# Enamine deaminase RidA nanobody: design steps

Target, enamine deaminase RidA: MVKRYDVSGVRSPGGRYSLVAEVEAASQLYFLAGQTGVDESGRTGDGITEQAEICYGRVKRILEECGLELDNLVRLTVYLTDPDDIEAWRDVEVKALGRMVPPAHTLLVVARLARPEFLIEVEAVAAG

Starting nanobody, numbered sequentially along the chain: QVQLQESGGGLVQPGGSLRLSCAASGDISRIIAVGWYRQSPGKQRELVATIYVGGGTNHVYSVKGRFTISRENAKNAWYLQMNSLKPEDTGVYYCHAAVGYFDDSWGQGTQVTVSS

A model of the two together, with the target as the first chain:
């Protein structure tokens, strides 16, 4: 069971993410490889929205193959290459996470990902 | 931009109930979470409960089981049902909306006073 919450005395992020993701000692930890916006045919999505949708779909698929679901997420780290993409990316993430309380989260805008066409990479940690 | 307006505060006896309302106008489609916060005199504003756009909720321990945050989509309104009120629940209650990644909207606050 992953509990996700804010703490007293620390400014709340307003529901965008949780300050803490707490994992029970008996849980297994899963560290997912970073996912980029490349679909199963090897095609990179066109633009931030499509690439982000591919990323979260791949994260969800990896979790499912591990016997987990999105509610098992402990934290996400999101790497973008363009600050102008932040709002479009956030719209995709909100839809993808659906009903869950958002996990702990770091957003970075970096100079470049491993390939120039990659606009986003998503790194996940889960527990179950 | 999102504008928020709270209502429903007032004076109530211990053990009583109140329902706070938060009506939103403007760019509602960009709201990703709504929260209720409270501020006692001389203290920092503290989170009470959050409802996420997908419907999940979270309540702080001190109000769990007594307060319930909810949403009425048809009216673009959020509520805080406050039951079994205690004097320590006294404070100004603020509605907050997280709008996209960077923007925050706050209401003007509504006073709740629980007097023994």
């Amino acid at each position: 069971m992953v509990k996700r919450y804010d703490v007293s005395g620390v400014r709340s992020p307003g529901g965008r993410y949780s300050l803490v993701a707490e994992v029970e000692a008996a849980s297994q930890l899963y560290f997912l490889a970073g996912q980029t916006g490349v679909d199963e045919s090897g095609r990179t999505g066109d633009g931030i929205t499509e690439q982000a949708e591919i990323c979260y779909g791949r994260v969800k698929r990896i979790l499912e193959e591990c016997g987990l679901e999105l509610d098992n997420l402990v934290r996400l780290t999101v790497y973008l290459t363009d600050p102008d993409d932040i709002e479009a990316w956030r719209d995709v993430e909100v839809k993808a996470l659906g009903r869950m309380v958002p996990p702990a989260h770091t957003l970075l805008v970096v100079a470049r990902l491993a390939r120039p066409e990659f606009l986003i990479e998503v790194e996940a940690v889960a527990a179950g | 931009q999102v504008q928020l307006q709270e209502s429903g505060g007032g004076l109530v006896q211990p053990g009583g109930s109140l329902r706070l309302s938060c009506a939103a106008s403007g760019d509602i489609s960009r709201i990703i979470a709504v929260g209720w916060y409270r501020q006692s005199p001389g203290k920092q504003r503290e989170l009470v409960a959050t409802i996420y756009v997908g419907g999940g909720t979270n309540h702080v321990y001190s109000v769990k089981g007594r307060f319930t945050i909810s949403r009425e989509n048809a009216k673009n309104a959020w509520y805080l049902q406050m039951n079994s009120l205690k004097p320590e629940d006294t404070g100004v209650y603020y509605c907050h909306a997280a709008v996209g990644y960077f923007d925050d909207s706050w209401g003007q606050g509504t006073q709740v006073t629980v007097s023994s």

Every effect on binding described here comes from structure-based prediction; none was measured.

## Step 1: Val99Ala and Asp103Asn

Together, Val99Ala and Asp103Asn were likely an improvement on the parent sequence, here the starting nanobody. Both residues sit in CDR3. Val99 had only grazed the target's Arg16, whereas Ala99 formed a backbone hydrogen bond to it. Residue 103 kept its own backbone hydrogen bond to Arg16 as Asp or Asn. Nearby, the binder's Phe102 gained a backbone hydrogen bond to the target's Glu87, while Gly56 lost one with Arg99. The smaller side chain at 99 may have let the backbone come closer, but the two edits were not separated. Both were carried forward.

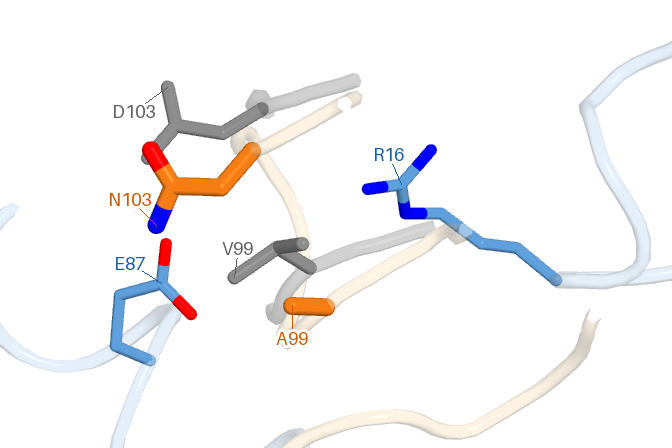
Val99Ala and Asp103Asn with the target's Arg16 and Glu87; the old side chains are gray, the new ones orange and the target's residues blue. In every panel, a dashed line is a polar contact in that particular model; the text follows the consensus of the predictions, so the two can differ.

## Step 2: Arg30Asn and Tyr52Phe

In this binder, Arg30Asn with Tyr52Phe was predicted to reduce binding. Arg30, in CDR1, had formed salt bridges with the target's Glu87 and Asp91. Asn30 held no lasting contact. In CDR2, Phe52 kept all of Tyr52's packing against Gly15, Val101 and Pro102. The loss therefore probably came from position 30, where neutral Asn cannot replace a positive charge facing two acids, though the pair was only tested together. The parent sequence stayed as it was.

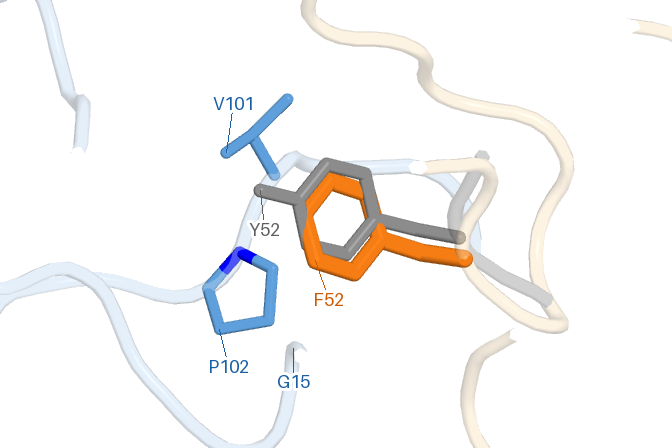
Tyr52Phe with the target's Gly15, Val101 and Pro102.

## Step 3: Asn58Leu and Gly100Tyr

For this binder, Asn58Leu with Gly100Tyr was predicted to hinder binding severely. In the parent sequence, the side chain of Asn58 in CDR2 hydrogen-bonded to the backbone of the target's Arg4, and Gly100 in CDR3 made a backbone hydrogen bond to Arg16. With both edits in place, the model could not settle on a reliable arrangement, so the new contacts cannot be read. Leu cannot make Asn's side-chain hydrogen bond, and Tyr adds great bulk where Gly had none; either could have been at fault. Neither edit was kept.

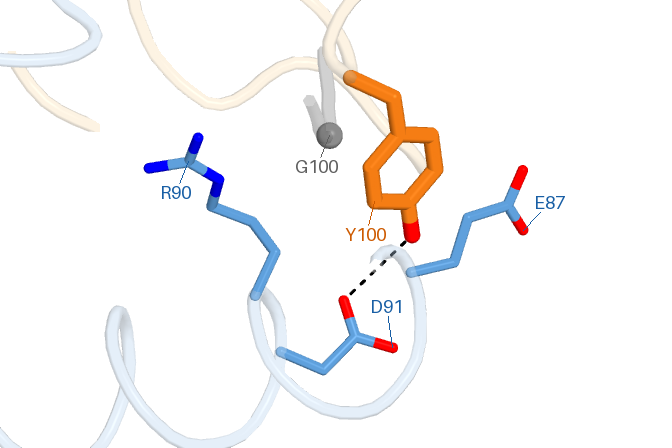
Gly100Tyr with the target's Glu87, Arg90 and Asp91.

## Step 4: Tyr101Leu

Tyr101Leu was likely a large setback. Tyr101, in CDR3, had packed on the target's Ile86, Trp89, Arg90 and Leu107, and its backbone had hydrogen-bonded to Arg16 and Glu87. With Leu there, the predicted complex lost its definition. Leu is hydrophobic but lacks an aromatic ring, which may be what this mixed surface of greasy and charged residues needed. The edit was dropped.

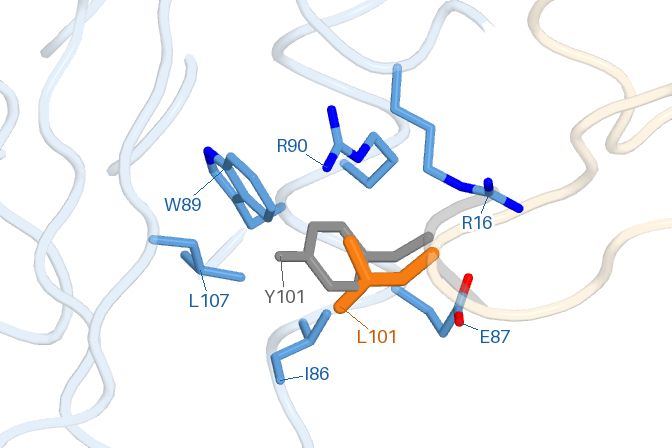
Tyr101Leu with the target's Arg16, Ile86, Glu87, Trp89, Arg90 and Leu107.

## Step 5: Val53Ser and Tyr101His

In this binder, Val53Ser with Tyr101His was predicted to boost binding. His101 kept the backbone hydrogen bonds to the target's Arg16 and Glu87 and the packing on Ile86 and Arg90. It gave up Trp89 and Leu107 but gained a side-chain hydrogen bond to Arg90, and the binder's Ile32 now packed on Arg90 too. Residue 53, in CDR2, only brushed the target's Val94 before and after. His is both aromatic and polar, which may explain the gain, although Val53Ser was not tested apart from it. Both edits joined the parent sequence.

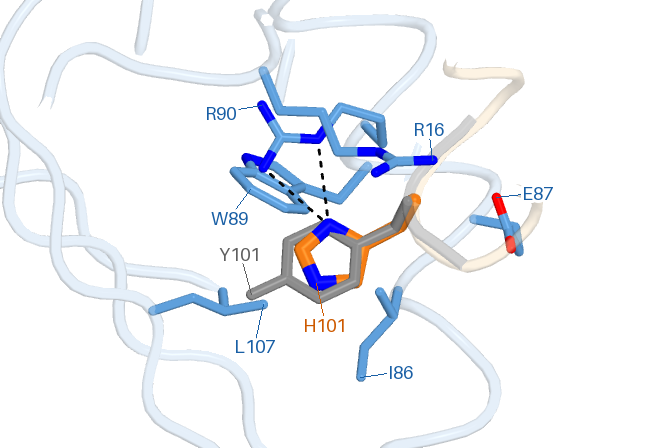
Tyr101His with the target's Arg16, Ile86, Glu87, Trp89, Arg90 and Leu107.

## Step 6: Ala33Pro

For this binder, Ala33Pro was predicted to hinder binding badly. Ala33, in CDR1, had packed on the target's Gly15. With Pro in its place, no dependable placement on the target emerged. Pro stiffens the backbone, so it may have disturbed the shape of the loop, though the contacts alone do not show this. Ala33 was retained.

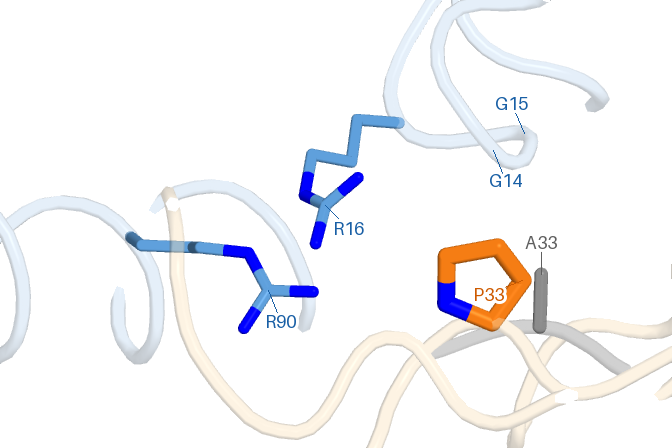
Ala33Pro with the target's Gly14, Gly15, Arg16 and Arg90.

## Step 7: Ile32Val and Gly100Asp

The pair Ile32Val and Gly100Asp was likely a large setback. Ile32, in CDR1, had packed on the target's Arg16, Arg90 and Val94, and Gly100 had held Arg16 through its backbone. The model gave no trustworthy pose for the double variant. Val is only slightly smaller than Ile, so the new side chain at 100 is the likelier cause, but the test did not separate them. The parent sequence was unchanged.

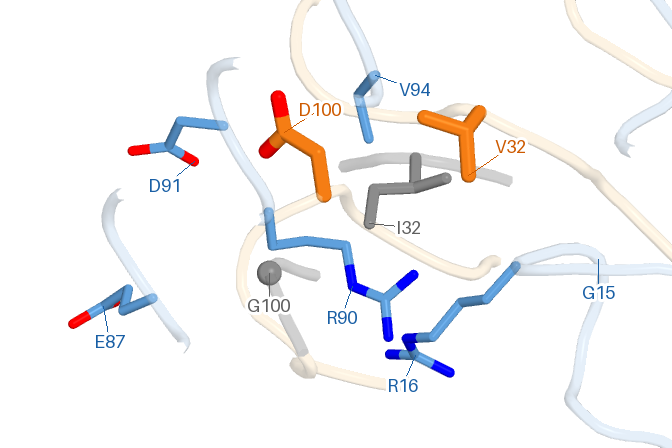
Ile32Val and Gly100Asp with the target's Gly15, Arg16, Glu87, Arg90, Asp91 and Val94.

## Step 8: Ile28Thr

In this binder, Ile28Thr was predicted to leave binding about the same. Residue 28 lies in CDR1, and neither Ile nor Thr held a lasting contact with the target. A swap from hydrophobic to polar would be expected to matter little at a position that does not touch the partner. The edit was not carried forward.

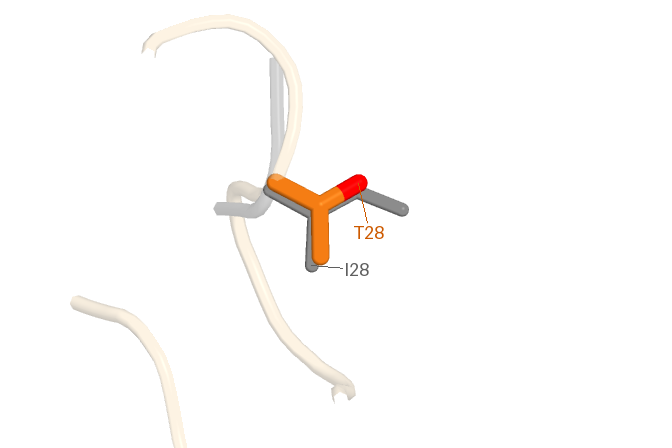
Ile28Thr, with no target residue close enough to be drawn.

## Step 9: Gly56Leu

For this binder, Gly56Leu was predicted to help binding. Gly56, in CDR2, had merely skimmed the target's Arg99 in the parent sequence. Leu56 instead packed on Met100 and Val101. Both are hydrophobic, so a hydrophobic side chain probably suited them where Gly had nothing to offer. As the only change made, Gly56Leu can take the credit, and it was carried forward.

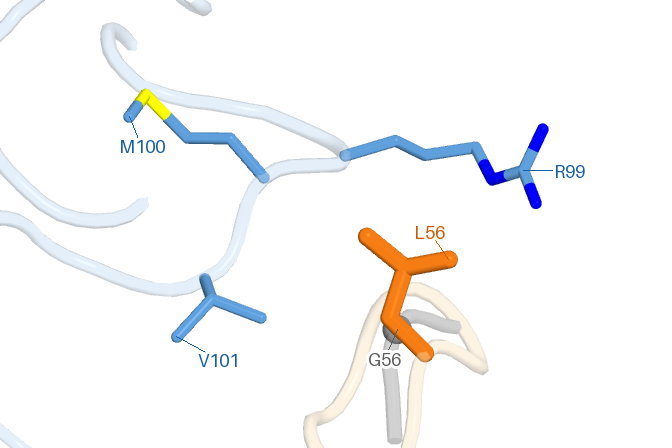
Gly56Leu with the target's Arg99, Met100 and Val101.

## Step 10: Gly54Gln and Ala98Gln

Gly54Gln with Ala98Gln was likely a large setback. Gly54, in CDR2, had made a backbone hydrogen bond to the target's Arg99, and Ala98, in CDR3, had packed on Arg16. Once both became Gln, the predicted interface could no longer be trusted. Each edit put a longer, polar side chain where a very small residue had sat, which may have crowded the contact, but the blame cannot be divided. Both were dropped.

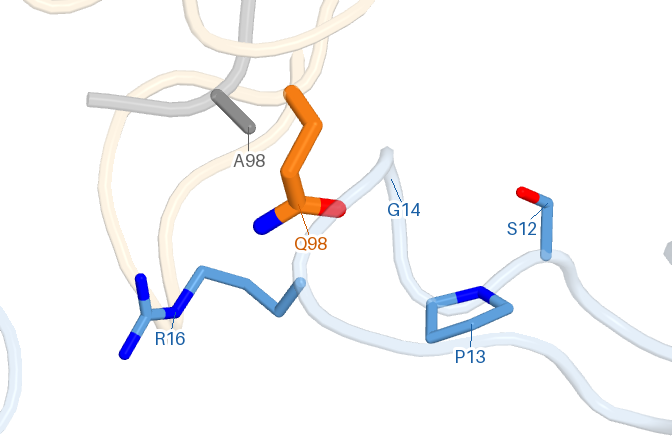
Ala98Gln with the target's Ser12, Pro13, Gly14 and Arg16.

## Step 11: Ala99Val and His101Tyr

In this binder, Ala99Val with His101Tyr was predicted to reduce binding. Val99 lost the backbone hydrogen bond to the target's Arg16 and was left just grazing it. Tyr101 regained packing on Trp89 and Leu107 but gave up the side-chain hydrogen bond to Arg90. Elsewhere, the binder's Tyr37 stopped packing on Ser12. The extra packing apparently did not make up for the lost polar contacts, though the two edits' shares are unknown. The parent sequence kept Ala99 and His101.

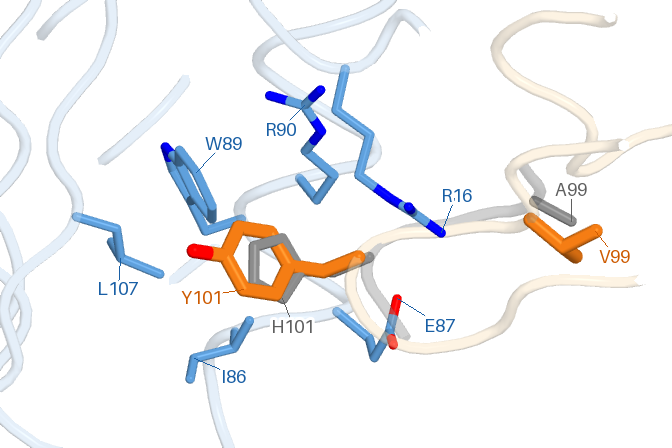
His101Tyr and Ala99Val with the target's Arg16, Ile86, Glu87, Trp89, Arg90 and Leu107.

## Step 12: Ile32Phe and Gly100Ser

For this binder, Ile32Phe with Gly100Ser was predicted to hinder binding severely. Ile32 had packed on the target's Arg16, Arg90 and Val94, beside the backbone hydrogen bond from Gly100 to Arg16. The variant had no pose firm enough to interpret. Phe is bulkier than Ile, and even small Ser adds a side chain at 100, so either edit could have done the damage. Neither was kept.

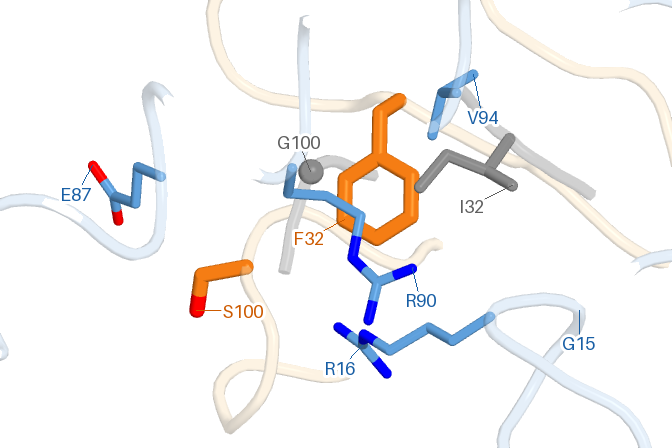
Ile32Phe and Gly100Ser with the target's Gly15, Arg16, Glu87, Arg90 and Val94.

## Step 13: Tyr52Phe and Gly100Ala

Tyr52Phe with Gly100Ala was likely a large setback. Tyr52 had packed on the target's Gly15, Val101 and Pro102, and Gly100 had its backbone hydrogen bond to Arg16. The model became unsure of the whole arrangement. Phe52 had preserved its packing in Step 2, which points towards Gly100Ala, though only as an inference. The parent sequence stood.

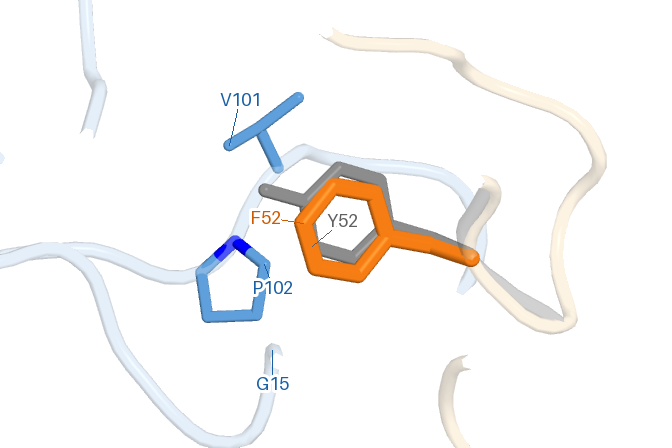
Tyr52Phe laid onto the earlier design's pose, with the target's Gly15, Val101 and Pro102.

## Step 14: Gly100Glu

In this binder, Gly100Glu was predicted to reduce binding greatly. This was the only change, so the effect belongs to position 100. Gly100 had hydrogen-bonded to the target's Arg16 through its backbone, and with Glu no credible pose remained. An acid might have been expected to suit a nearby Arg, so the problem may have been the presence of a side chain at all. Gly100 was retained.

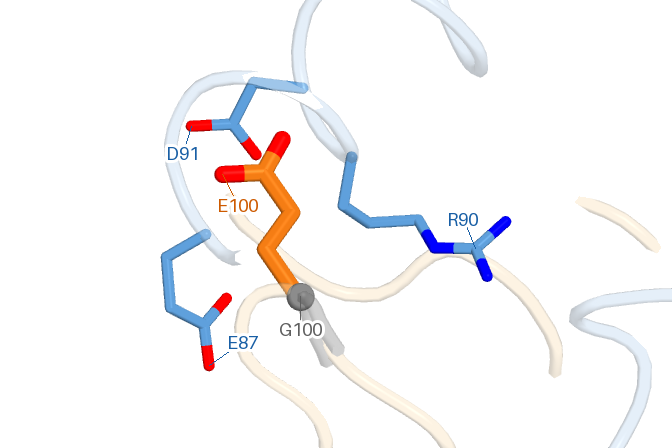
Gly100Glu laid onto the earlier design's pose, with the target's Glu87, Arg90 and Asp91.

## Step 15: Gly100Gln

For this binder, Gly100Gln was predicted to hinder binding badly. Again the backbone contact with the target's Arg16 was at stake, and again the complex could not be placed with confidence. Gln is close to Glu in size but uncharged, so charge alone is unlikely to explain the trouble at this position. The edit was dropped.

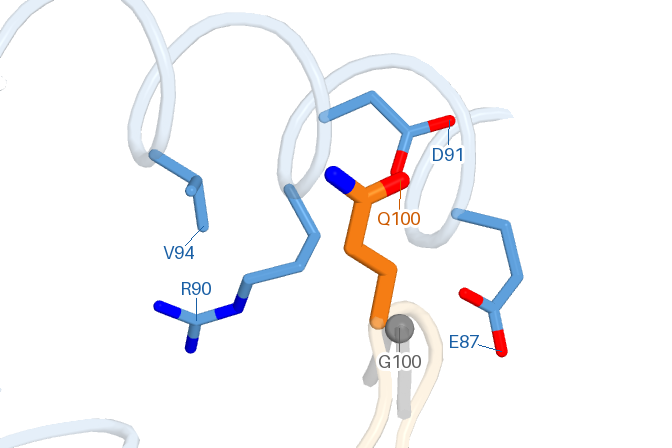
Gly100Gln laid onto the earlier design's pose, with the target's Glu87, Arg90, Asp91 and Val94.

## Step 16: Gly54Asp and His101Tyr

Gly54Asp with His101Tyr was likely a large setback. Gly54 had made a backbone hydrogen bond to the target's Arg99, and His101 had held Arg90 with its side chain. The prediction offered no reliable contacts for the variant. Tyr101 had still given a readable interface in Step 11, so Gly54Asp may have been the more harmful edit, but it was never tested alone. Neither was carried forward.

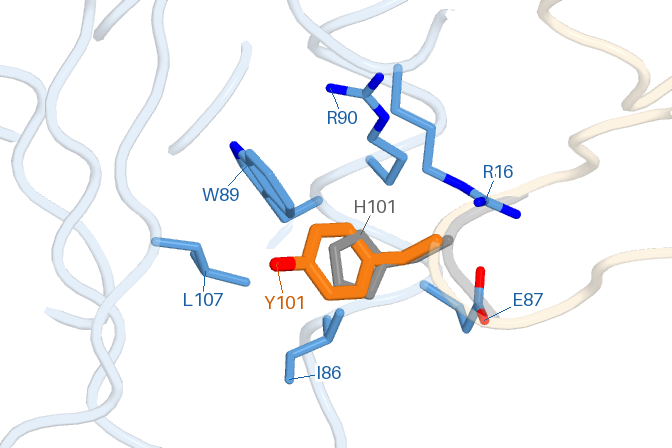
His101Tyr with the target's Arg16, Ile86, Glu87, Trp89, Arg90 and Leu107.

## Final sequence

The best design was the parent sequence left by Step 9, with Val53Ser, Gly56Leu, Val99Ala, Tyr101His and Asp103Asn. It was predicted to bind far better than the starting nanobody, with moderate confidence in its interface.

Final nanobody: QVQLQESGGGLVQPGGSLRLSCAASGDISRIIAVGWYRQSPGKQRELVATIYSGGLTNHVYSVKGRFTISRENAKNAWYLQMNSLKPEDTGVYYCHAAAGHFNDSWGQGTQVTVSS

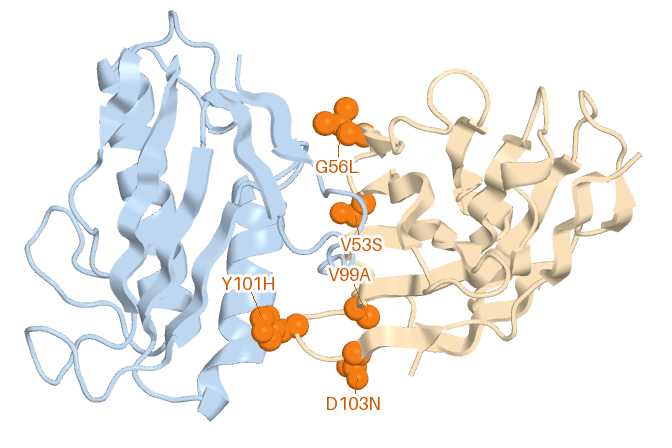
The whole final complex, with the target pale blue, the binder pale orange and the side chains that differ from the start as orange spheres.

## What this target wants from a binder

The predictions favor a CDR3 that lies close to the target's Arg16. Gly100 is the firmest requirement: Glu and Gln each failed there alone, and every pair that replaced this Gly failed too. Position 99 seems to prefer small Ala over Val, though both tests included a second edit. Position 101 favors an aromatic residue, with Leu a clear loss. His looks better than Tyr, probably through its polar contact with Arg90, but the two were never compared alone.

In CDR2, a hydrophobic side chain at 56 is favored, where Leu meets Met100 and Val101. Gly54 is best left alone, since both pairs that changed it failed, and Asn58 is worth keeping for its hydrogen bond to Arg4, though its one test was confounded. In CDR1, a positive charge at 30 suits the target's Glu87 and Asp91, and Pro should be avoided at 33. Ile32 and Ala98 make useful contacts, but their replacements were tested only in failing pairs. Position 28 appears free to vary between Ile and Thr.